# Interface mutations in a minibinder against the kinase RsbW

The starting design was a helical minibinder of 71 residues, modelled against a largely helical surface of the serine/threonine-protein kinase RsbW from Actinomycetes. All structures and binding outcomes came from computed predictions, not measurements.

Target sequence: MTEPPHSICGPAVPASLDLVHSLLAEVWASHDDVQPEDRMRFELGVTEIAGNIVEHAAAPAPIDFHLGVEVFDDRLEARFRDPGRRVEIDFDRATMPDAMAESGRGLALVLAVVDELTYRHDGSDNHWLVVRRRTPA

Starting binder sequence: SEEIKEFYNSLNEEEKEIFEKGVEAFKVLYNDPEVLKDEEELKKFFKILKKFNELLQKKKFSFVKVEMELR

Computed backbone of the complex, before any changes:
């Protein structure tokens, strides 16, 4: 229990999404008590946020991102950090009328499959938090 | 994509059915907002995606590559 959480750092490019997948595979191998549905929901949510970071960082130059995953008894947490530009997302649900737009579709999926999605910019970095509460045993 | 097509063509008939159902499930999840509001329907789609993911893991093919294709 003293080992650090699973994490990666890499460039925010499409190829790095394979690194995210590999990280999650390590998590599941190390924590075999996470129910399959929770794994699928968490992975979809994490992958969608990683995709948004890659899309947001497409220009002018690649940036790096950090992803850390922690497994608790009652929940899964994924924390992203990237030094990119502030994300201009209106989190007011009334201003997301086009749920069929690619970026809007992805966020709607995340919100439906995970329990929490939080975004903030601390003046230097974007921070995303994805939380899936684990189905009771 | 050519990589996904080659992978699909390498599957036997039962595996192709699992793959096809998984792709359809993704398309529904990305395109049907009413499904996202219905937890019972979501659970049905996640059961399909579980089999899909197991197939991809067995064949060592990237789940993310398929997901990116369908986004």
């Amino acid at each position: 229990m003293t080992e650090p959480p699973h994490s990666i750092c890499g460039p925010a490019v499409p190829a790095s999404l394979d690194l995210v997948h590999s990280l999650l595979a390590e998590v599941w191998a190390s924590h075999d008590d996470v129910q399959p549905e929770d794994r699928m929901r968490f992975e979809l949510g994490v992958t969608e946020i990683a995709g948004n970071i890659v899309e947001h960082a497409a220009a002018p130059a690649p940036i790096d991102f950090h992803l850390g995953v922690e497994v608790f008894d009652d929940r899964l947490e994924a924390r992203f950090r990237d030094p990119g530009r502030r994300v201009e997302i209106d989190f007011d649900r009334a201003t997301m009328p086009d749920a069929m737009a690619e970026s809007g579709r992805g966020l709607a999926l995340v919100l439906a499959v995970v329990d929490e999605l939080t975004y903030r910019h601390d003046g230097s970095d974007n921070h995303w938090l994805v939380v899936r509460r684990r189905t009771p045993a | 994509s050519e990589e996904i097509k080659e992978f699909y063509n390498s599957l036997n008939e039962e595996e192709k059915e699992i793959f096809e159902k998984g792709v359809e499930a993704f398309k529904v999840l990305y395109n049907d907002p009413e499904v996202l509001k219905d937890e019972e329907e979501l659970k049905k789609f996640f059961k399909i995606l579980k089999k899909f993911n197991e197939l991809l893991q067995k064949k060592k093919f990237s789940f993310v590559k398929v997901e990116m294709e369908l986004r």

Binder helix 4 laid F46, L49 and N53 around target M40. Helix 5 ran past target L17, H21 and T47, and the binder's terminal R71 paired with target E48 and E55. Helices 2 and 3 reached target R105, A108 and L109.

Each mutant was compared with the baseline, the best design up to that point. Mutations were carried forward only if they improved on it.

## 1. Position 46

The mutation was F to I at position 46, in helix 4, where the ring had rested against target M40, R41, L44 and V113. Predicted affinity rose sharply, and the mutant became the baseline. I46 kept target M40 and R41, while binder L29, Y30 and L42 gained contacts. The smaller side chain probably let its neighbours settle closer.

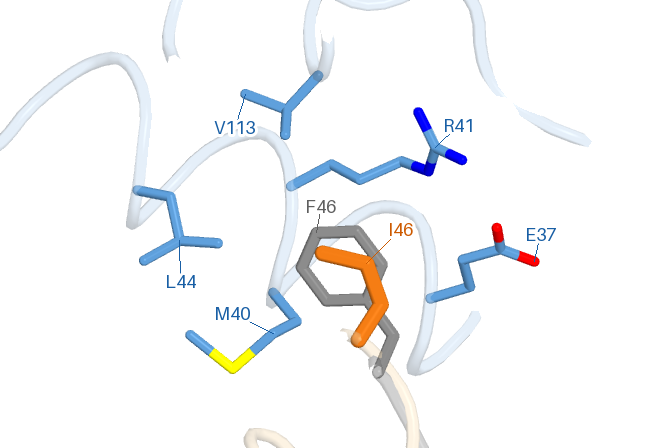
F to I at position 46 near target M40, R41, L44 and V113, with the old side chain gray, the new orange and target residues blue. Dashes in these pictures mark polar contacts in a single prediction; only those that persist from model to model count as bonds in the text.

## 2. Positions 39 and 50

Helix 4 received E to Y at position 39 and K to T at position 50. E39 had paired with target R41, close to the like-charged E37, and K50 had touched target P36. The mutant was predicted to outperform the baseline, and both mutations were kept. Y39 made no stable contact, whereas T50 packed against target P36 and E37, a possibly closer fit. Binder Y30 shifted from target E48 to G106.

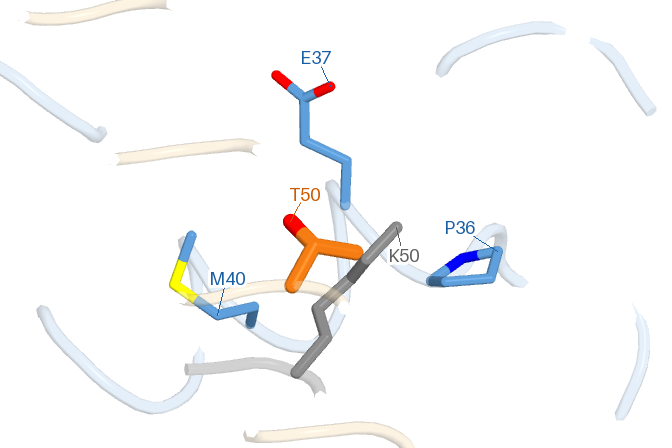
K to T at position 50, beside target P36, E37 and M40.

## 3. Positions 34 and 71

This mutant combined E to H at position 34, a helix 3 site without lasting contacts, and R to M at position 71. R71 had formed salt bridges to target E48 and E55 and a hydrogen bond to N52. The pair hurt predicted binding badly. M71 only grazed target E48 and H34 stayed free, so the lost charge pairing was the likely cause.

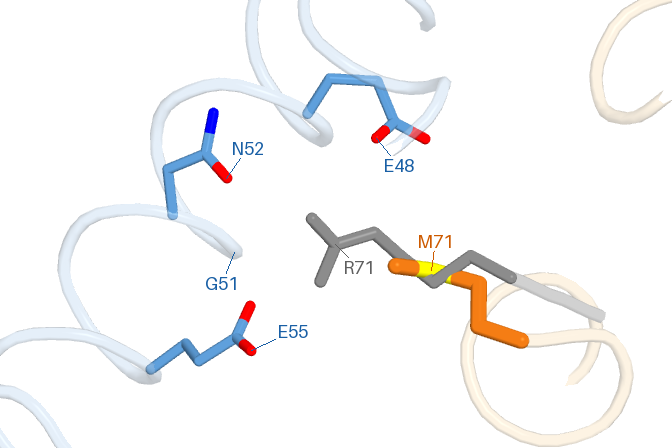
R to M at position 71, with target E48, N52 and E55.

## 4. Positions 42 and 63

The mutations were L to V at position 42, which had brushed target A112, and F to G at position 63, which had lain against target E43 and L44. With both introduced, computed affinity fell steeply. The binder could not be placed reliably. Glycine may have left a cavity and loosened helix 5, although its effect was not isolated.

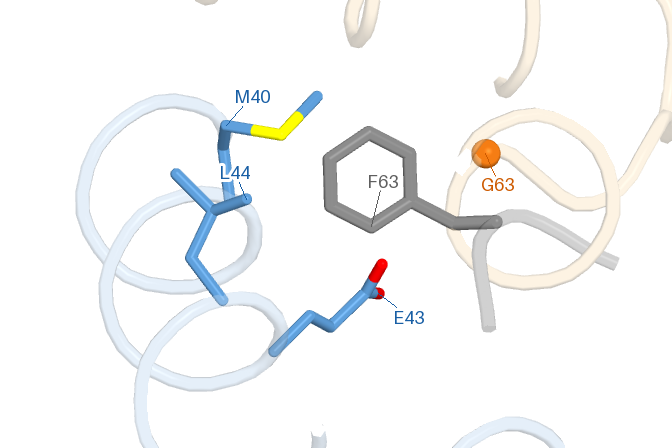
F to G at position 63, with target M40, E43 and L44.

## 5. Position 63

A single mutation, F to I at position 63, replaced the same ring over target E43 and L44. Predicted affinity dropped sharply. I63 touched target H21 and M40 instead, and binder I46 lost target M40. Hydrophobicity alone seemed insufficient here, and the reach of the flat ring probably mattered.

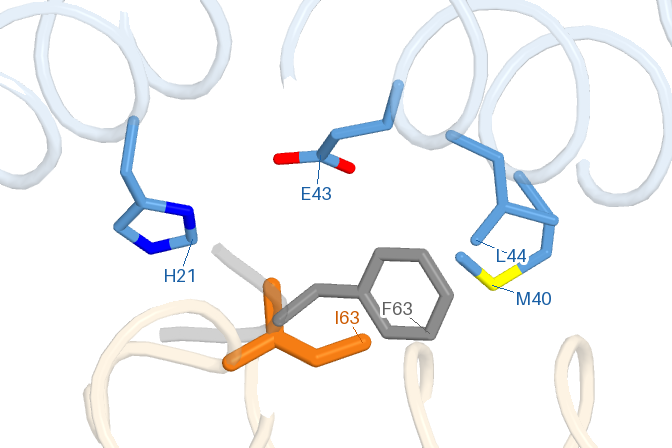
F to I at position 63, among target H21, M40, E43 and L44.

## 6. Positions 30 and 61

Y to R at position 30, in helix 2, was paired with F to E at position 61, in a loop. Y30 had contacted target R105, G106 and the E102 backbone, while F61 had skimmed target H21. The mutant was predicted to bind far worse than the baseline. R30 formed a salt bridge to target E48, E61 remained marginal, and binder V64 lost target H21. Either mutation could have been responsible.

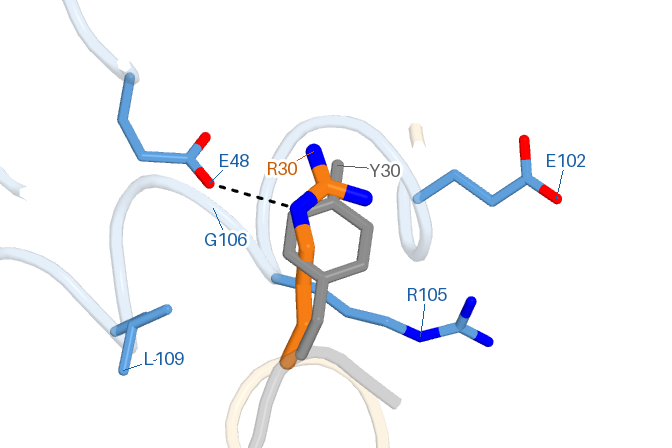
Y to R at position 30, with target E48, E102, R105 and G106.

## 7. Positions 49 and 53

Helix 4 took L to F at position 49 and N to D at position 53. Both old residues had touched target M40, and N53 had hydrogen-bonded to target E43. The combination severely hurt modelled binding. No dependable binding arrangement emerged. Aspartate may have repelled target E43, or phenylalanine may have crowded M40.

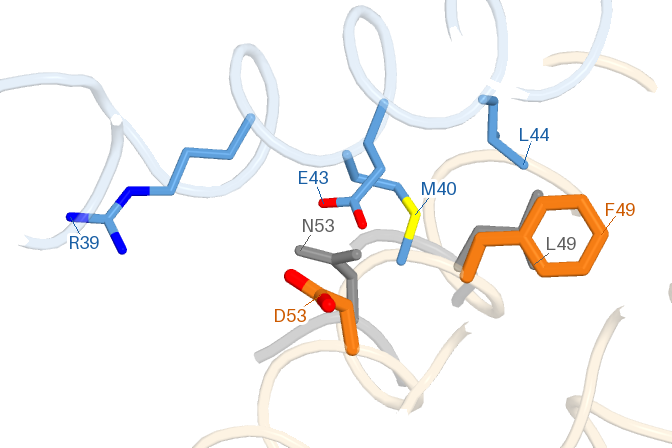
L to F at position 49 and N to D at position 53, near target M40 and E43.

## 8. Positions 29 and 36

This mutant carried L to I at positions 29 and 36. L29 had touched target L109, and L36, in helix 3, had covered target A108, L109 and A112. With these in place, predicted affinity fell markedly. I29 kept its partner, but I36 retained only target A108. Branching nearer the backbone may have suited this patch poorly.

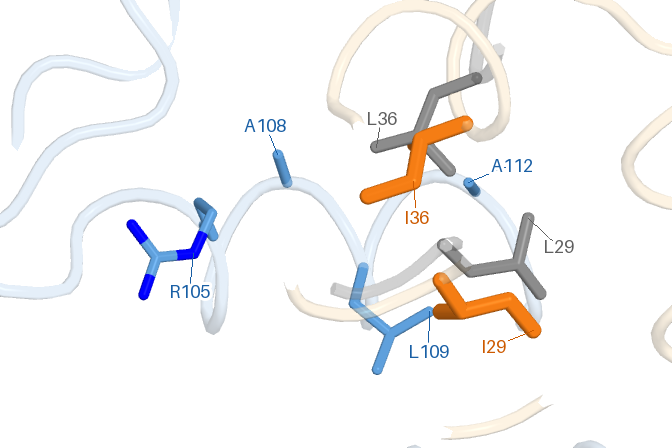
L to I at positions 29 and 36, facing target A108, L109 and A112.

## 9. Positions 53 and 67

The mutations were N to Y at position 53 and E to Y at position 67. N53 had contacted target M40 and E43, while E67, in helix 5, had lain on target L44 and T47 near the acidic E48. Predicted affinity rose, and both entered the baseline.

Y53 hydrogen-bonded to target W28 and E43 and packed against R39 and M40. Y67 kept the earlier packing and replaced a like-charge approach with a hydrogen bond to target E48. Both tyrosines plausibly helped by offering a ring and a hydroxyl to a surface that mixes nonpolar and acidic groups.

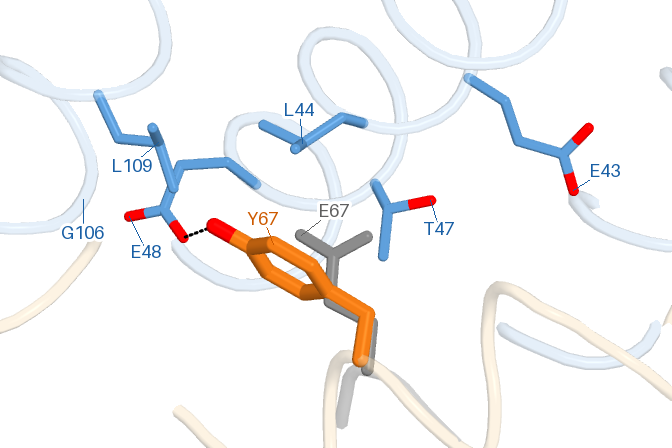
E to Y at position 67, with target L44, T47 and E48.

## 10. Positions 30 and 54

Y to R at position 30 came with E to L at position 54. Y30 had rested on target R105 and G106, and E54 on target P36. In the prediction, this mutant did worse than the baseline. L54 still touched target P36, while R30 paired with target E48 and E102. Binder V64 and Y67 lost some packing, which may have outweighed the new salt bridges.

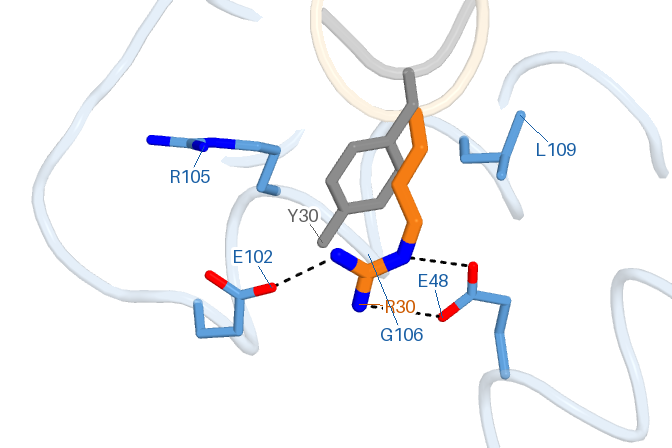
Y to R at position 30, near target E48, E102, R105 and L109.

## 11. Positions 46 and 50

This mutant combined I to Q at position 46 and T to Y at position 50. I46 had sat among target E37, M40, R41 and V113, and T50 against target P36 and E37. The pair hurt predicted binding. Y50 added target M40, but Q46 made only a hydrogen bond to target R41, probably a poor exchange for nonpolar packing.

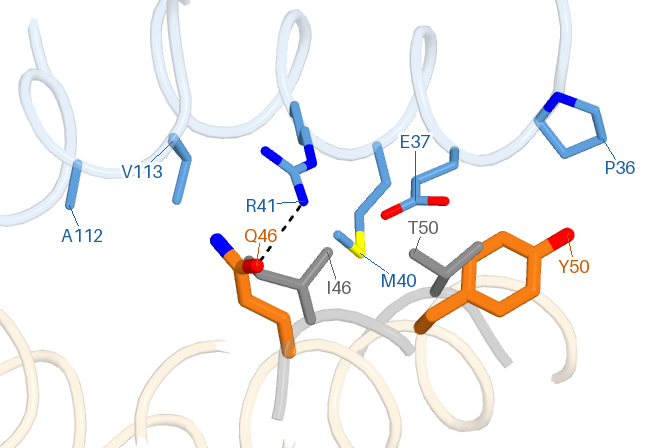
I to Q at position 46 and T to Y at position 50, with target P36, M40, R41 and V113.

## 12. Positions 46 and 63

I to R at position 46 and F to I at position 63 altered the residues facing target M40 and R41, and target E43 and L44, respectively. With both introduced, computed affinity fell steeply. The model found no reliable placement. I63 had already been costly alone, and R46 may have added repulsion from target R41.

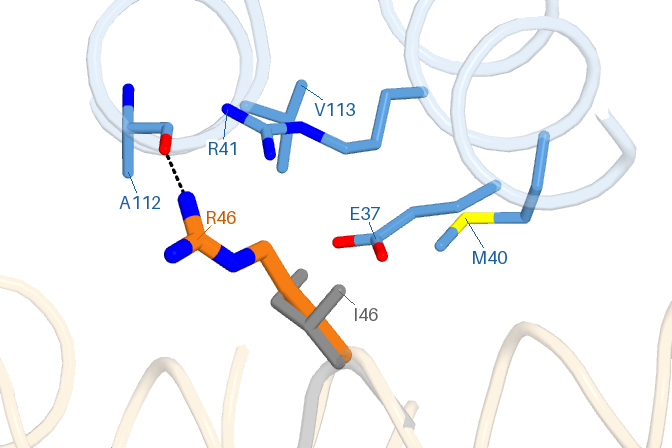
I to R at position 46, with target E37, M40, R41 and V113.

## 13. Positions 29 and 50

The mutations were L to F at position 29, by then lightly touching target L109, and T to Y at position 50, over target P36 and E37. Predicted affinity declined. Y50 kept those partners, F29 found none, and binder L36 lost target A108 and L109. Added bulk may have displaced helix 3.

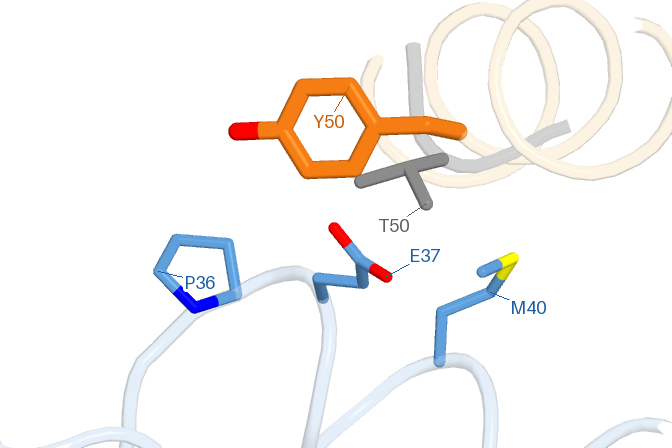
T to Y at position 50, beside target P36, E37 and M40.

## 14. Positions 42 and 71

L to G at position 42 accompanied R to H at position 71. L42 had grazed target A112, and R71 had bridged target E48 and E55. The mutant was predicted to perform worse than the baseline. G42 made no lasting contact, and H71 offered only a hydrogen bond to target E48. Lost salt bridges and a more flexible helix 4 were both plausible causes.

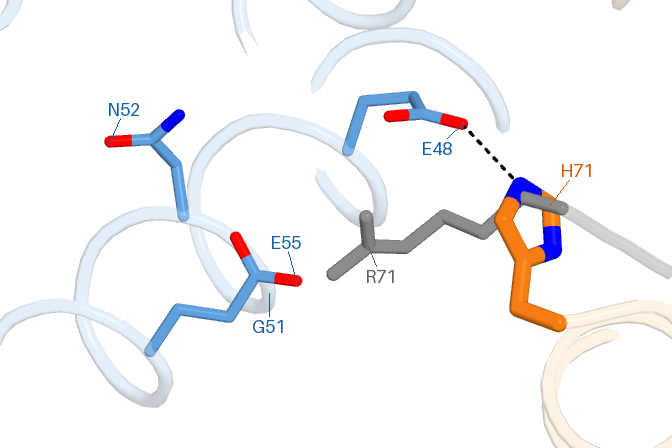
R to H at position 71, with target E48, N52 and E55.

## 15. Position 39

Y to E at position 39 restored the starting residue where tyrosine had no stable target contact. It neither helped nor hurt predicted binding, so Y39 stayed. E39 also lacked a partner. This suggested that T50 had supplied the gain in mutant 2, although the baseline had since changed.

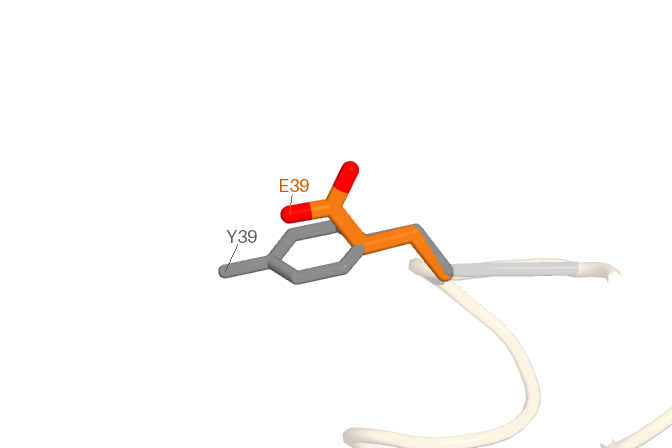
Y to E at position 39, with no target residue near enough to draw.

## 16. Positions 26 and 30

Helix 2 received F to L at position 26 and Y to R at position 30. F26 had touched target L109, and Y30 target R105 and G106. With both present, predicted affinity held steady, and neither was kept. L26 brushed target L44, and R30 paired with target E48, perhaps offsetting lost packing. Arginine was thus tolerated in this combination.

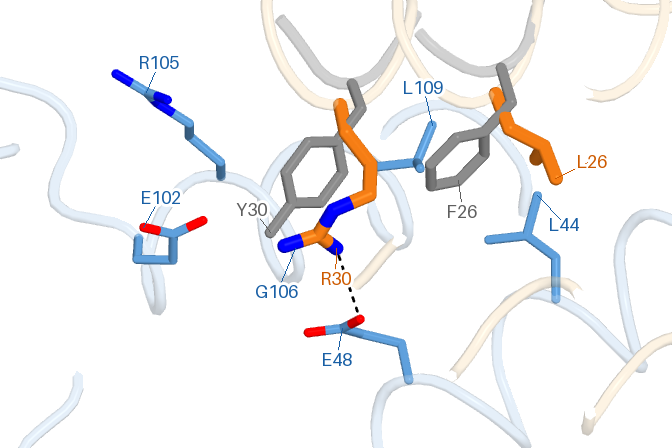
F to L at position 26 and Y to R at position 30, with target L44, E48, R105 and L109.

## 17. Positions 50 and 54

The mutations were T to L at position 50 and E to Q at position 54, both at sites touching target P36. Predicted affinity stayed level, leaving the baseline unchanged. Both new residues kept that contact. L50 also reached target M40, but binder I46 lost target R41, so gains and losses may have cancelled.

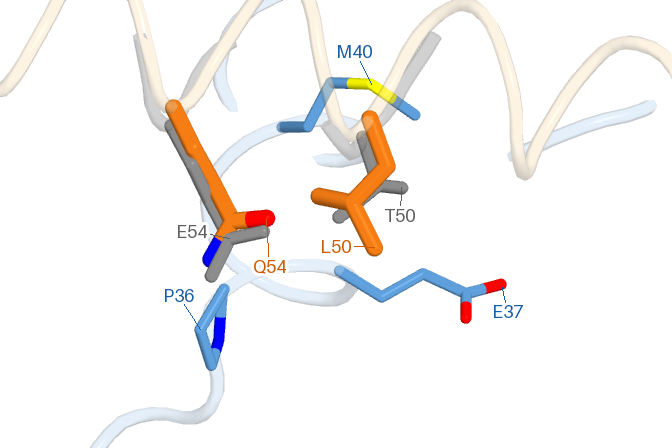
T to L at position 50 and E to Q at position 54, near target P36, E37 and M40.

## 18. Positions 42 and 53

L to A at position 42, at the edge of target A112, was paired with Y to R at position 53, which had hydrogen-bonded to target W28 and E43. The mutant was predicted to bind far worse than the baseline. A42 skimmed target R41. R53 formed a salt bridge to target E43 but lost W28 and R39, suggesting that charge could not replace the tyrosine's fit, though A42 may have contributed.

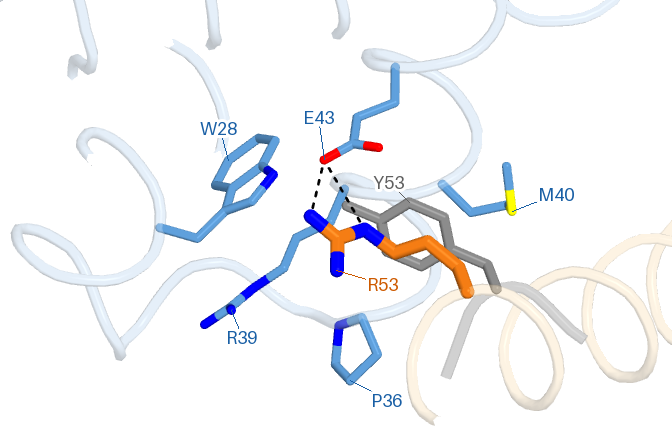
Y to R at position 53, with target W28, R39, M40 and E43.

## 19. Position 26

F to M at position 26 replaced a ring that had leaned on target L109. It made no appreciable difference to predicted binding and was not kept. M26 had no lasting contact, but binder Y30 picked up target L109, possibly compensating.

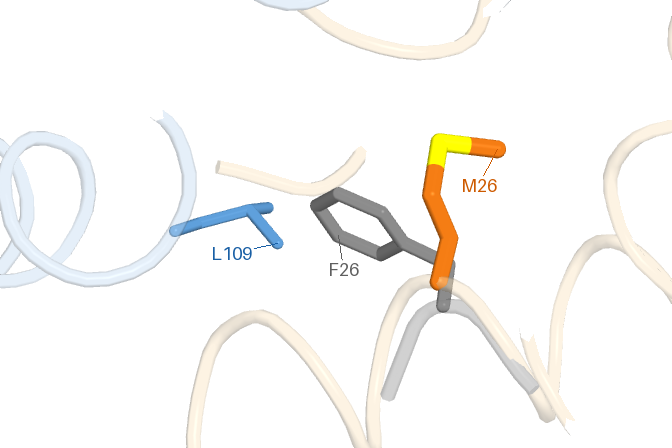
F to M at position 26, beside target L109.

## The final design and what the target favors

The best design was mutant 9, which was predicted to bind far better than the start, with a confidently modelled interface. It carried E to Y at position 39, F to I at position 46, K to T at position 50, N to Y at position 53 and E to Y at position 67.

Final binder sequence: SEEIKEFYNSLNEEEKEIFEKGVEAFKVLYNDPEVLKDYEELKKFIKILTKFYELLQKKKFSFVKVYMELR

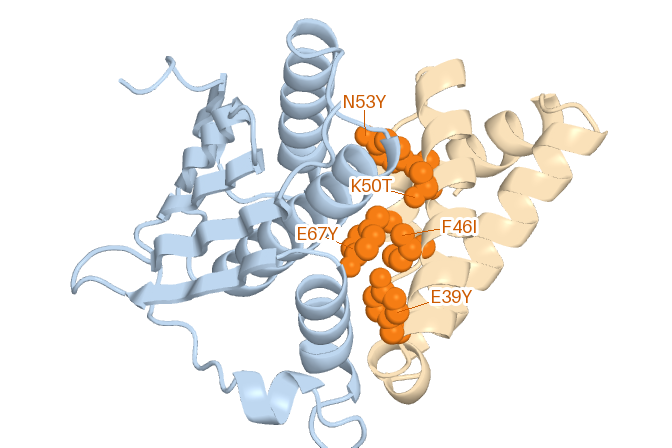
The final complex, with the target pale blue, the binder pale orange and side chains that differ from the start as orange spheres.

The predictions favored close packing along the target helix bearing M40, E43, L44 and E48. On the binder, the clearest preferences were for compact, nonpolar isoleucine at position 46 and a phenylalanine ring at 63. Paired mutations also supported tyrosines at 53 and 67, hydrogen-bonding to the target's acids, and arginine at 71, spanning target E48 and E55. Leucines at 36 and 49 appeared worth keeping against target L109 and M40, whereas binder positions 26, 39, 50 and 54 tolerated some variation.

The predictions disfavored isoleucine at 63 and phenylalanine at 46. They also went against combinations that put polar residues at 46, charges at 53, tyrosine at 50 or glycine in the interface helices, or that removed arginine from 71. New salt bridges brought no predicted gain in the mutants that gave up aromatic packing to form them.